Biochemist: The target is a Nudix hydrolase domain-containing protein from a Planctomycetota bacterium, and the starting binder is a nanobody. Both are numbered sequentially along the chains shown, so this isn't an antibody numbering scheme.
Target sequence: MNAYKDPAGFGELGLRHEVNVFVFRVADDGIEYLLLQPNPQHDGVWRPVVHPVHLNEDLDHAALRGVREETGISRPFDLIRAEAAPLQEVGDLQLVGWPFAFQVRNPQCAIQDDGQFADIVWQRFDDALQIVTNELHRQNLLQLHLKLVA
Starting nanobody: DVQLVESGGGLVQPGGSLRLSCAASGRTFSDRIMGWFRQAPGKEREFVVAINRFGNTDDAVSLEGRFTISRDNAKNTVYLQINSLRPEDTAVYYCASRKNIVPGLIIKEEEVDYWGQGTLVTVSS
How does the starting design sit?

Structural biologist: It uses two loops, CDR2 and CDR3. In CDR2, the binder's R53 forms a salt bridge with target D60 and hydrogen-bonds to the backbone of target L79. Its neighbours N52 and N56 hydrogen-bond to the target's backbone around F77, N56 also reaches target R105, and F54 lies against target P76, D78 and L79. In CDR3, N100 hydrogen-bonds to target D78, P103 rests on target F24 and L148, and L105 covers target F77. These structures are models, and each substitution's effect on binding is likewise computed from modelled interfaces, not measured.

Biochemist: Take N52A in CDR2, where the asparagine bonds to the backbone of target F77 and packs against target D78. Does that variant bind less well than the baseline?

Structural biologist: Yes, less well, by prediction, so the baseline stays as it is. The model can't settle on a placement for A52. Alanine's small, nonpolar side chain cannot hydrogen-bond, which probably costs the link to F77's backbone.

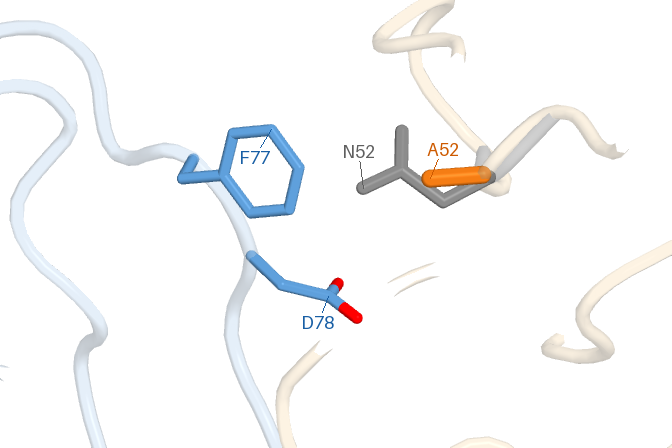
Close-up of N52A, with the old side chain in gray, the new one in orange and target residues F77 and D78 in blue. Throughout, dashed lines are the polar contacts of just the one model drawn; the text follows the consensus of the predictions, so the two can differ.

Biochemist: Now three neighbours in CDR3: N100V/I101E/V102Y. N100 bonds to target D78, while I101 and V102 only graze the target near I80, K147 and L148. My supervisor asks whether this is a better binder than the baseline.

Structural biologist: They're predicted to be on par, and the baseline is kept. V100 loses the bond to D78, and the binder's N52 also stops packing there. In return, E101 packs on target R81 and makes a hydrogen bond to K147 through its own backbone. Y102 finds no lasting partner. Glutamate's negative charge suits R81's positive one, so gains and losses may roughly cancel.

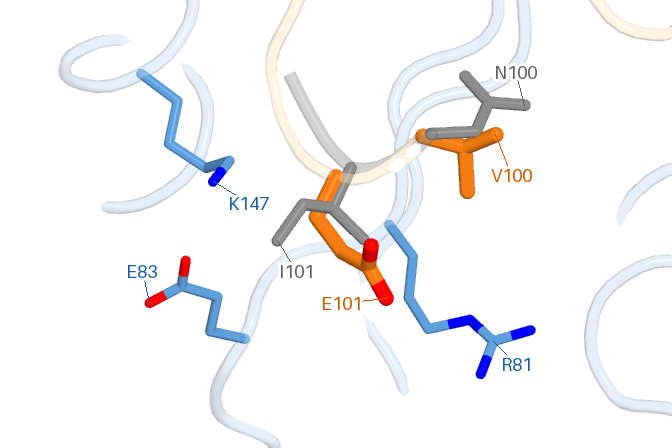
Close-up of N100V and I101E, with target residues R81, E83 and K147.

Biochemist: What's the likely effect of F54M/N56Y/V102A? That alters two CDR2 contacts, F54's packing and N56's hydrogen bonds, plus lightly touching V102 in CDR3.

Structural biologist: Likely a loss in binding, so the baseline doesn't change. None of the three new side chains is placed reliably. Methionine lacks phenylalanine's aromatic ring and tyrosine is much bulkier than asparagine, so either could disturb CDR2, but the round can't say which substitution matters most.

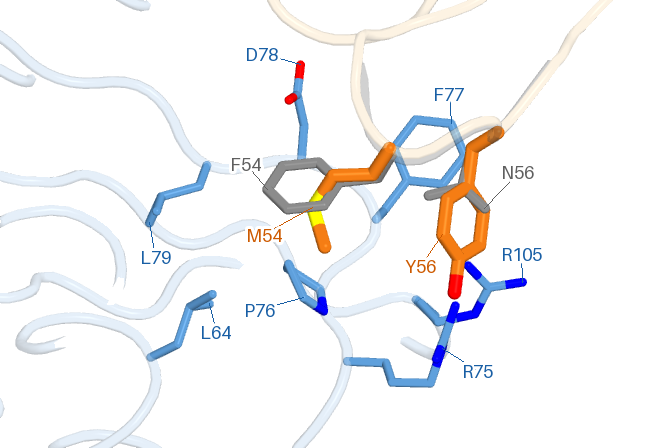
Close-up of F54M and N56Y, with target residues including P76, F77, D78, L79 and R105.

Biochemist: I'm thinking about N100K on its own, replacing the CDR3 asparagine that bonds to target D78. Worth it?

Structural biologist: Probably not; binding is predicted to fall, and the baseline keeps N100. The lysine has no dependable position in the model. The contacts don't really explain this: a positive charge near D78 might have been expected to help.

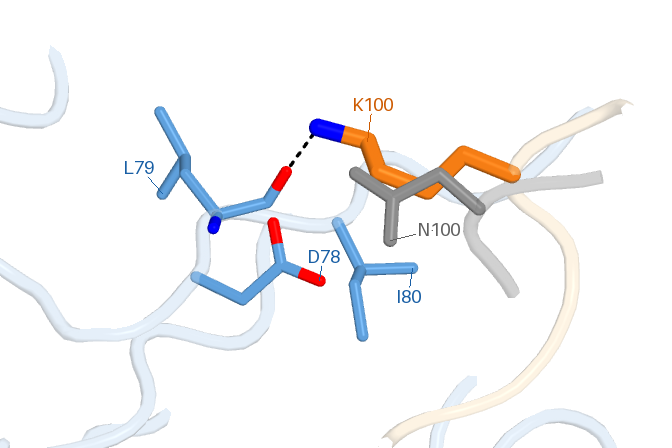
Close-up of N100K, with target residues D78, L79 and I80.

Biochemist: Then N56L/N100L/V102T, which touches the same CDR3 asparagine, the CDR2 asparagine that contacts P76, F77 and R105 of the target, and V102. Is it a weaker binder than the baseline?

Structural biologist: Yes, the prediction is weaker binding, and the baseline stands. All three replacements are poorly placed. Leucine's side chain cannot hydrogen-bond, so the polar links of N56 and N100 are probably both lost, though their shares in the drop can't be separated.

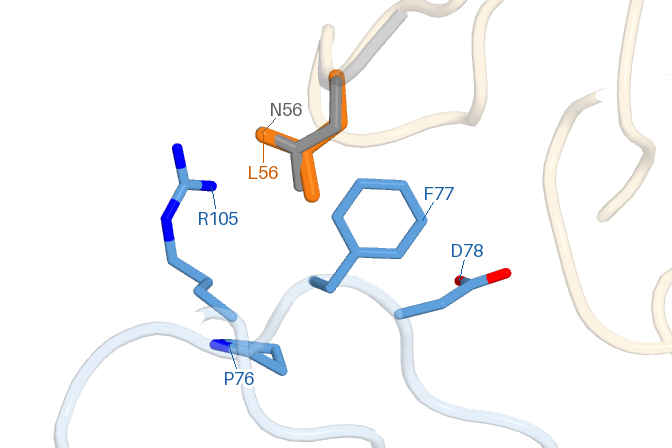
Close-up of N56L, with target residues P76, F77, D78 and R105.

Biochemist: My supervisor wants R53Y checked. R53 is the CDR2 arginine paired with target D60 and bonded to the backbone of L79. Is the tyrosine version the better binder?

Structural biologist: No, it's predicted to be the poorer one, so R53 remains. Y53 isn't confidently located. Tyrosine carries no positive charge to pair with D60, which is a plausible reason for the loss.

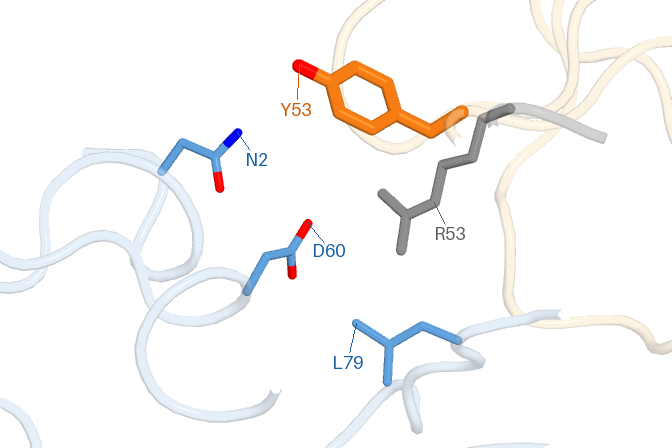
Close-up of R53Y, with target residues N2, D60 and L79.

Biochemist: What's the likely effect of F54W? It swaps one aromatic for a larger one, where F54 lies on target P76, D78 and L79.

Structural biologist: Likely a loss in binding, and the baseline keeps its phenylalanine. The model is unsure where W54 goes. Since aromatic character is retained, tryptophan's extra bulk is the likelier problem.

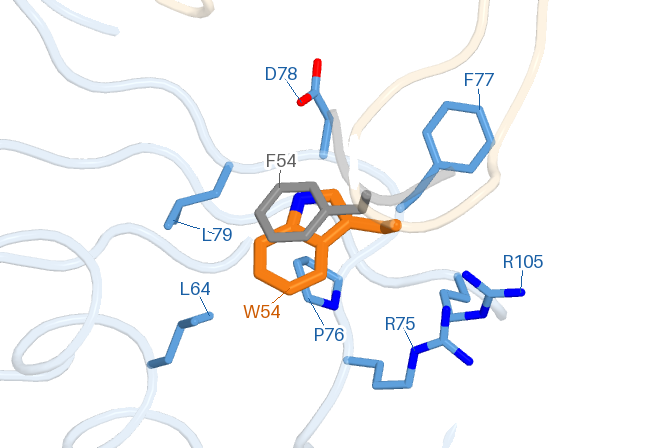
Close-up of F54W, with target residues including P76, D78, L79 and R105.

Biochemist: And F54G/N100P/P103I? That combines the CDR2 phenylalanine, the CDR3 asparagine facing D78, and the proline resting on target F24 and L148. Worth it?

Structural biologist: Probably not; binding is predicted to drop, and nothing is carried forward. All three new residues lack a trustworthy placement. Glycine has no side chain to cover P76 and L79, which may contribute, but the round doesn't isolate it from the two CDR3 changes.

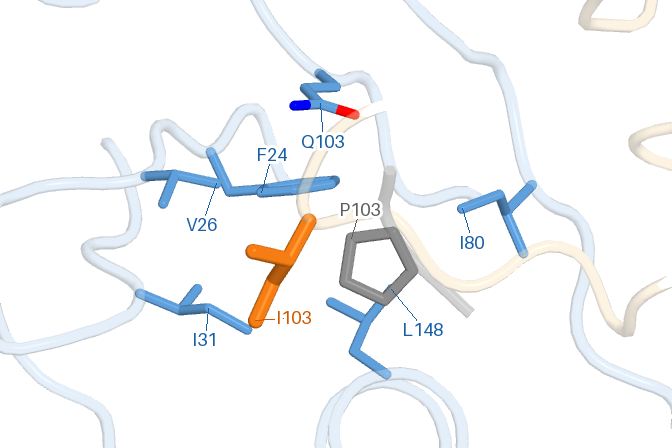
Close-up of P103I, with target residues including F24, V26, I31 and L148.

Biochemist: Staying at that proline, P103L is a single change. Does it bind less well than the baseline?

Structural biologist: No, it's predicted to bind better, so P103L joins the baseline. L103 packs on the same two target residues, F24 and L148, while the binder's N52 loses its packing on D78. Leucine's larger, more flexible nonpolar side chain may suit this greasy patch better than proline's ring.

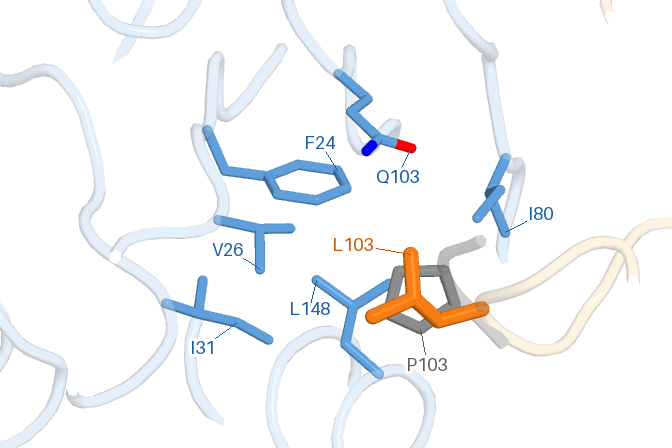
Close-up of P103L, with target residues including F24, V26, I31 and L148.

Biochemist: Now L103S, at the same spot against F24 and L148. Again for my supervisor: better binder or not?

Structural biologist: It's a much poorer binder by prediction, and L103 stays in the baseline. S103 has no secure position. Serine is small and polar, a likely mismatch for the nonpolar surface that leucine covers.

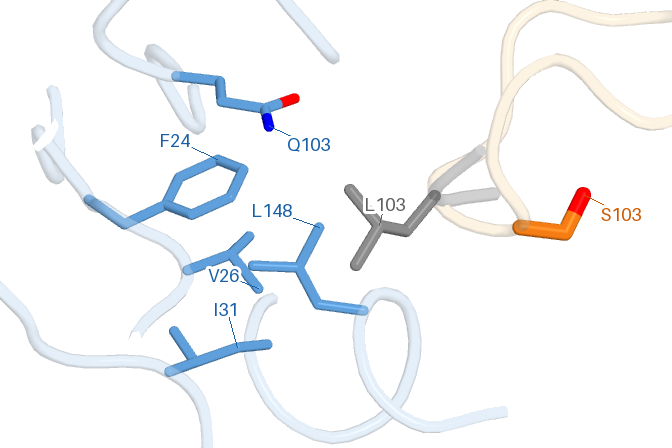
Close-up of L103S, with target residues F24, V26, I31, Q103 and L148.

Biochemist: What's the likely effect of V102Y/G104N/E111K? V102 skims target I80 and K147, while G104 and E111 have no steady contact with the target.

Structural biologist: Likely a large gain in binding, and all three enter the baseline. Y102 now packs on target K147, probably because tyrosine offers far more surface than valine. N104 and K111 still have no steady target partner. Elsewhere, the binder's D31 forms a salt bridge with target R81, and N52 bonds to and packs on D78. Against that, R53 loses its bond to L79's backbone and N56 its bond to R105. The gain belongs to the set; no single member can claim it.

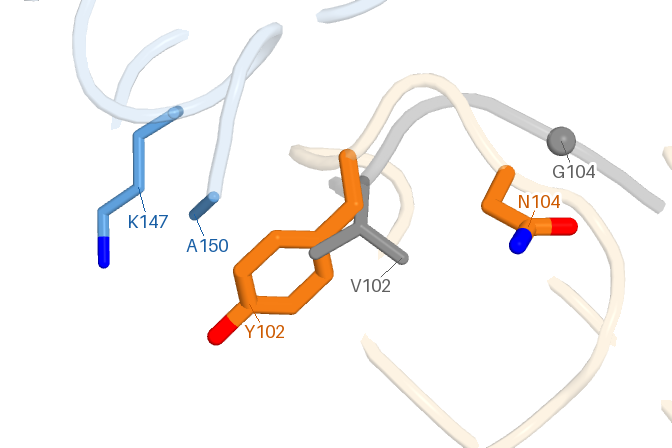
Close-up of V102Y and G104N, with target residues K147 and A150.

Biochemist: I'm thinking about R98A, at the start of CDR3. That arginine has no steady contact with the target. Worth it?

Structural biologist: Probably, yes. A large gain in binding is predicted, and R98A is carried forward. A98 doesn't touch the target either, so the benefit must be indirect, and the contacts don't reveal how it arises. The whole pose shifts: the binder's R53 recovers its bond to L79's backbone and N56 its bonds to P76's backbone and R105, while the D31 salt bridge and N52's contacts with D78 disappear. In this new baseline, Y102 packs on target I80, K147 and L148. L103 covers F24, V26, I31 and L148, with a backbone hydrogen bond to Q103.

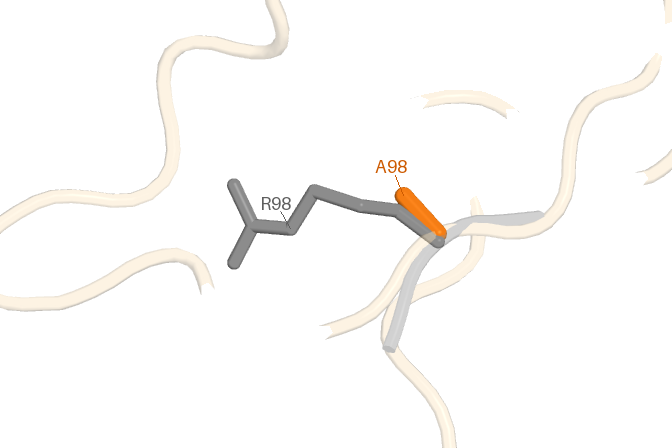
Close-up of R98A, where no target residue is close enough to be drawn.

Biochemist: Next, N52Y/R53N/L105D, two CDR2 polar contacts plus the CDR3 leucine on target F77. Does this bind less well than the baseline?

Structural biologist: Yes, far less well, according to the prediction, so the baseline is unchanged. None of the three replacements is modelled with confidence. R53N removes the positive charge facing D60, and L105D puts a negative charge where a nonpolar residue met F77. Either could hurt, but their effects are tangled together.

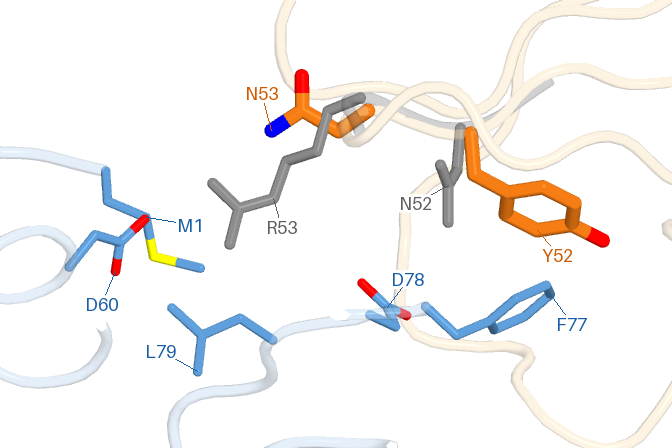
Close-up of N52Y and R53N, with target residues including D60, F77, D78 and L79.

Biochemist: My supervisor also asks about D31N/Y102K/L103F. D31, in CDR1, currently has no steady target contact, while Y102 and L103 are both well buried in contacts. Better than the baseline?

Structural biologist: No, it's predicted to be much poorer, and the baseline holds. Yet many contacts survive. F103 keeps everything L103 had, and K102 bonds to the backbone of target K147, L148 and A150 while still packing on L148. N56 even gains a bond to R75. What goes is Y102's packing on I80 and K147. Placing a lysine beside K147 brings like charges together, which may hurt, but the contacts don't account for so large a fall.

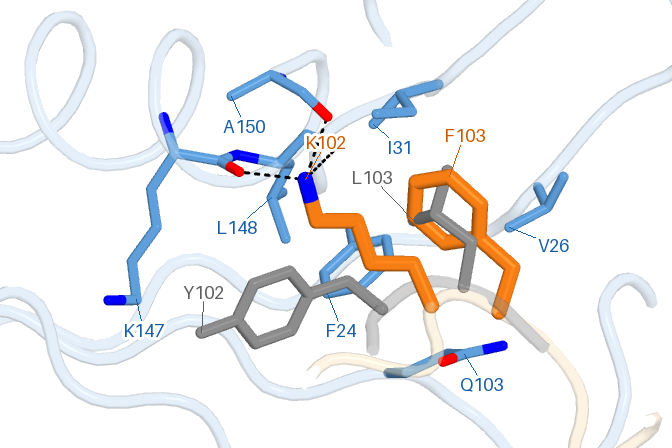
Close-up of Y102K and L103F, with target residues including F24, I31, K147 and L148.

Biochemist: What's the likely effect of Y102N/L103Y/L105G, three CDR3 positions that all pack on the target?

Structural biologist: Likely a large loss in binding, with no change to the baseline. The model places none of the new side chains firmly. Asparagine and glycine offer much less surface than tyrosine and leucine, so packing probably suffers, though the round can't divide the blame.

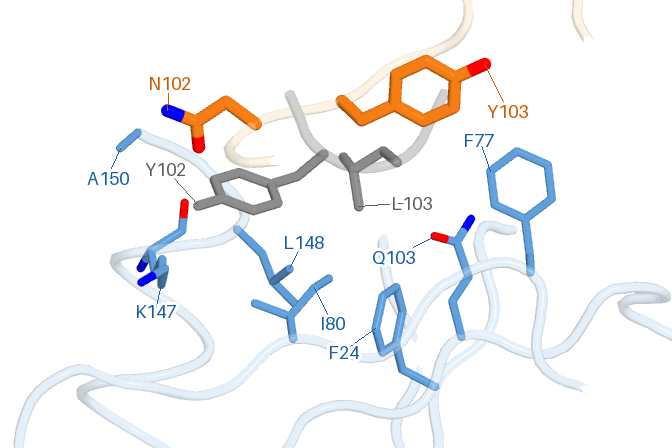
Close-up of Y102N and L103Y, with target residues including F24, I80, K147 and L148.

Biochemist: And D31I/L103Y/N104L? That repeats the tyrosine at 103, alongside D31, which is free of the target, and N104, which just brushes target F77. Worth it?

Structural biologist: Probably not; binding is predicted to fall sharply, and the baseline stays put. All three residues end up uncertain. Tyrosine is bulkier than leucine and has a polar hydroxyl, which may not suit the patch around F24, V26 and I31, but it has only been seen in company with other changes.

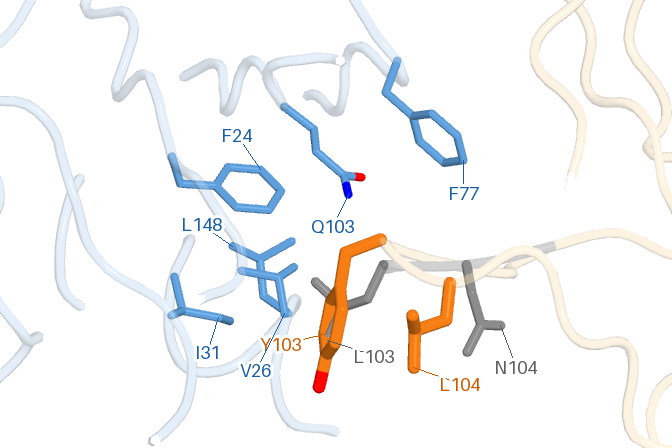
Close-up of L103Y and N104L, with target residues including F24, I31, F77 and L148.

Biochemist: Back to CDR2 with R53G alone, at the arginine that meets D60 and L79's backbone. Is it weaker than the baseline?

Structural biologist: Yes, much weaker by prediction, so the arginine is retained. The model has no settled position for G53. With no side chain, glycine can offer neither the salt bridge nor the side-chain hydrogen bond.

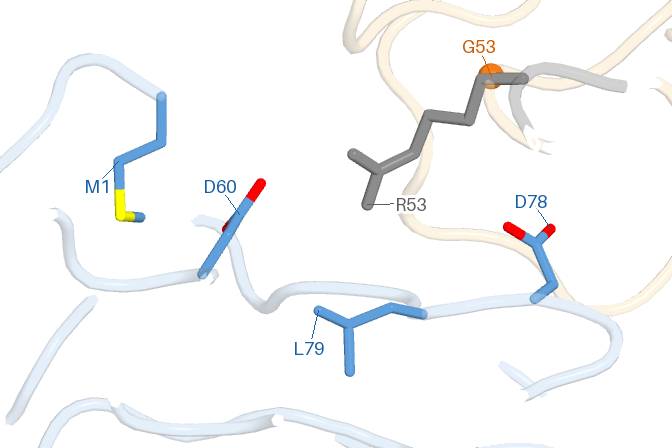
Close-up of R53G, with target residues M1, D60, D78 and L79.

Biochemist: Then R53K/D58N/L103V: a charge-preserving swap at 53, a CDR2 aspartate that barely reaches target F77, and a shorter nonpolar residue at 103. Is this the better binder?

Structural biologist: No, it's predicted to be far poorer, and the baseline is kept. All three positions become unreliable in the model. Valine is smaller than leucine and may cover less of the nonpolar patch, but lysine at 53 could matter as much; the round doesn't tell them apart.

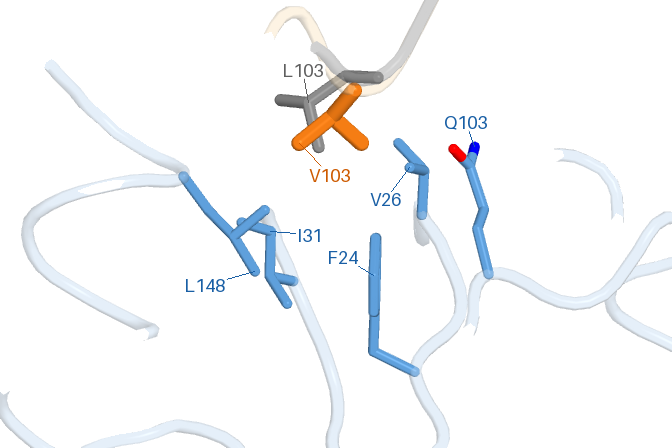
Close-up of L103V, with target residues F24, V26, I31, Q103 and L148.

Biochemist: So which design comes out best overall?

Structural biologist: The baseline set by R98A. It differs from the start by R98A/V102Y/P103L/G104N/E111K, and its binding is predicted to be far better than the starting design's.
Best design: DVQLVESGGGLVQPGGSLRLSCAASGRTFSDRIMGWFRQAPGKEREFVVAINRFGNTDDAVSLEGRFTISRDNAKNTVYLQINSLRPEDTAVYYCASAKNIYLNLIIKEEKVDYWGQGTLVTVSS

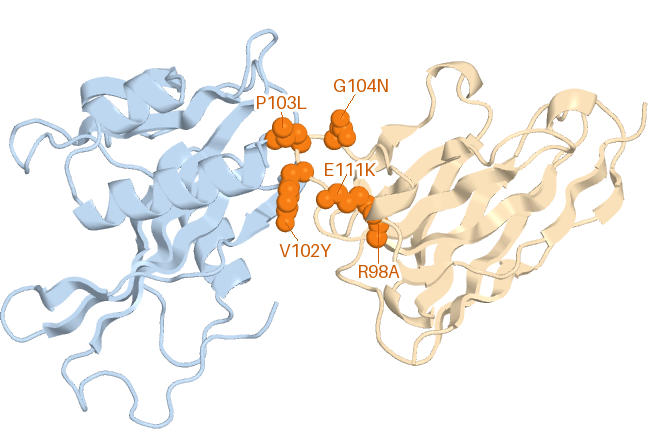
The whole final complex, target in pale blue and binder in pale orange, with the side chains that differ from the start as orange spheres.

Biochemist: What, then, does this target want from a binder?

Structural biologist: The predictions favor a polar and charged CDR2 beside a nonpolar CDR3. At 53, keep arginine for target D60 and L79's backbone: tyrosine and glycine each fail alone, and lysine is only seen in a losing set. At 54, phenylalanine suits P76, D78 and L79, and tryptophan alone is worse. Asparagine at 52 is supported by the loss with alanine; at 56 it is supported only by losing combinations.

In CDR3, position 103 wants a nonpolar side chain of leucine's size against F24, V26, I31 and L148. Leucine beats proline and serine in single changes, while valine, phenylalanine and tyrosine appear only in losing sets. Tyrosine at 102 packs well on I80, K147 and L148, but it arrived with other changes, and an earlier set containing it brought no gain. Leucine at 105 fits F77, and aspartate or glycine there is best avoided, though neither was tried alone. Lysine at 100 is also disfavored. Finally, alanine at 98 shows that a residue off the interface can matter a great deal, while the separate worth of N104 and K111 remains unknown.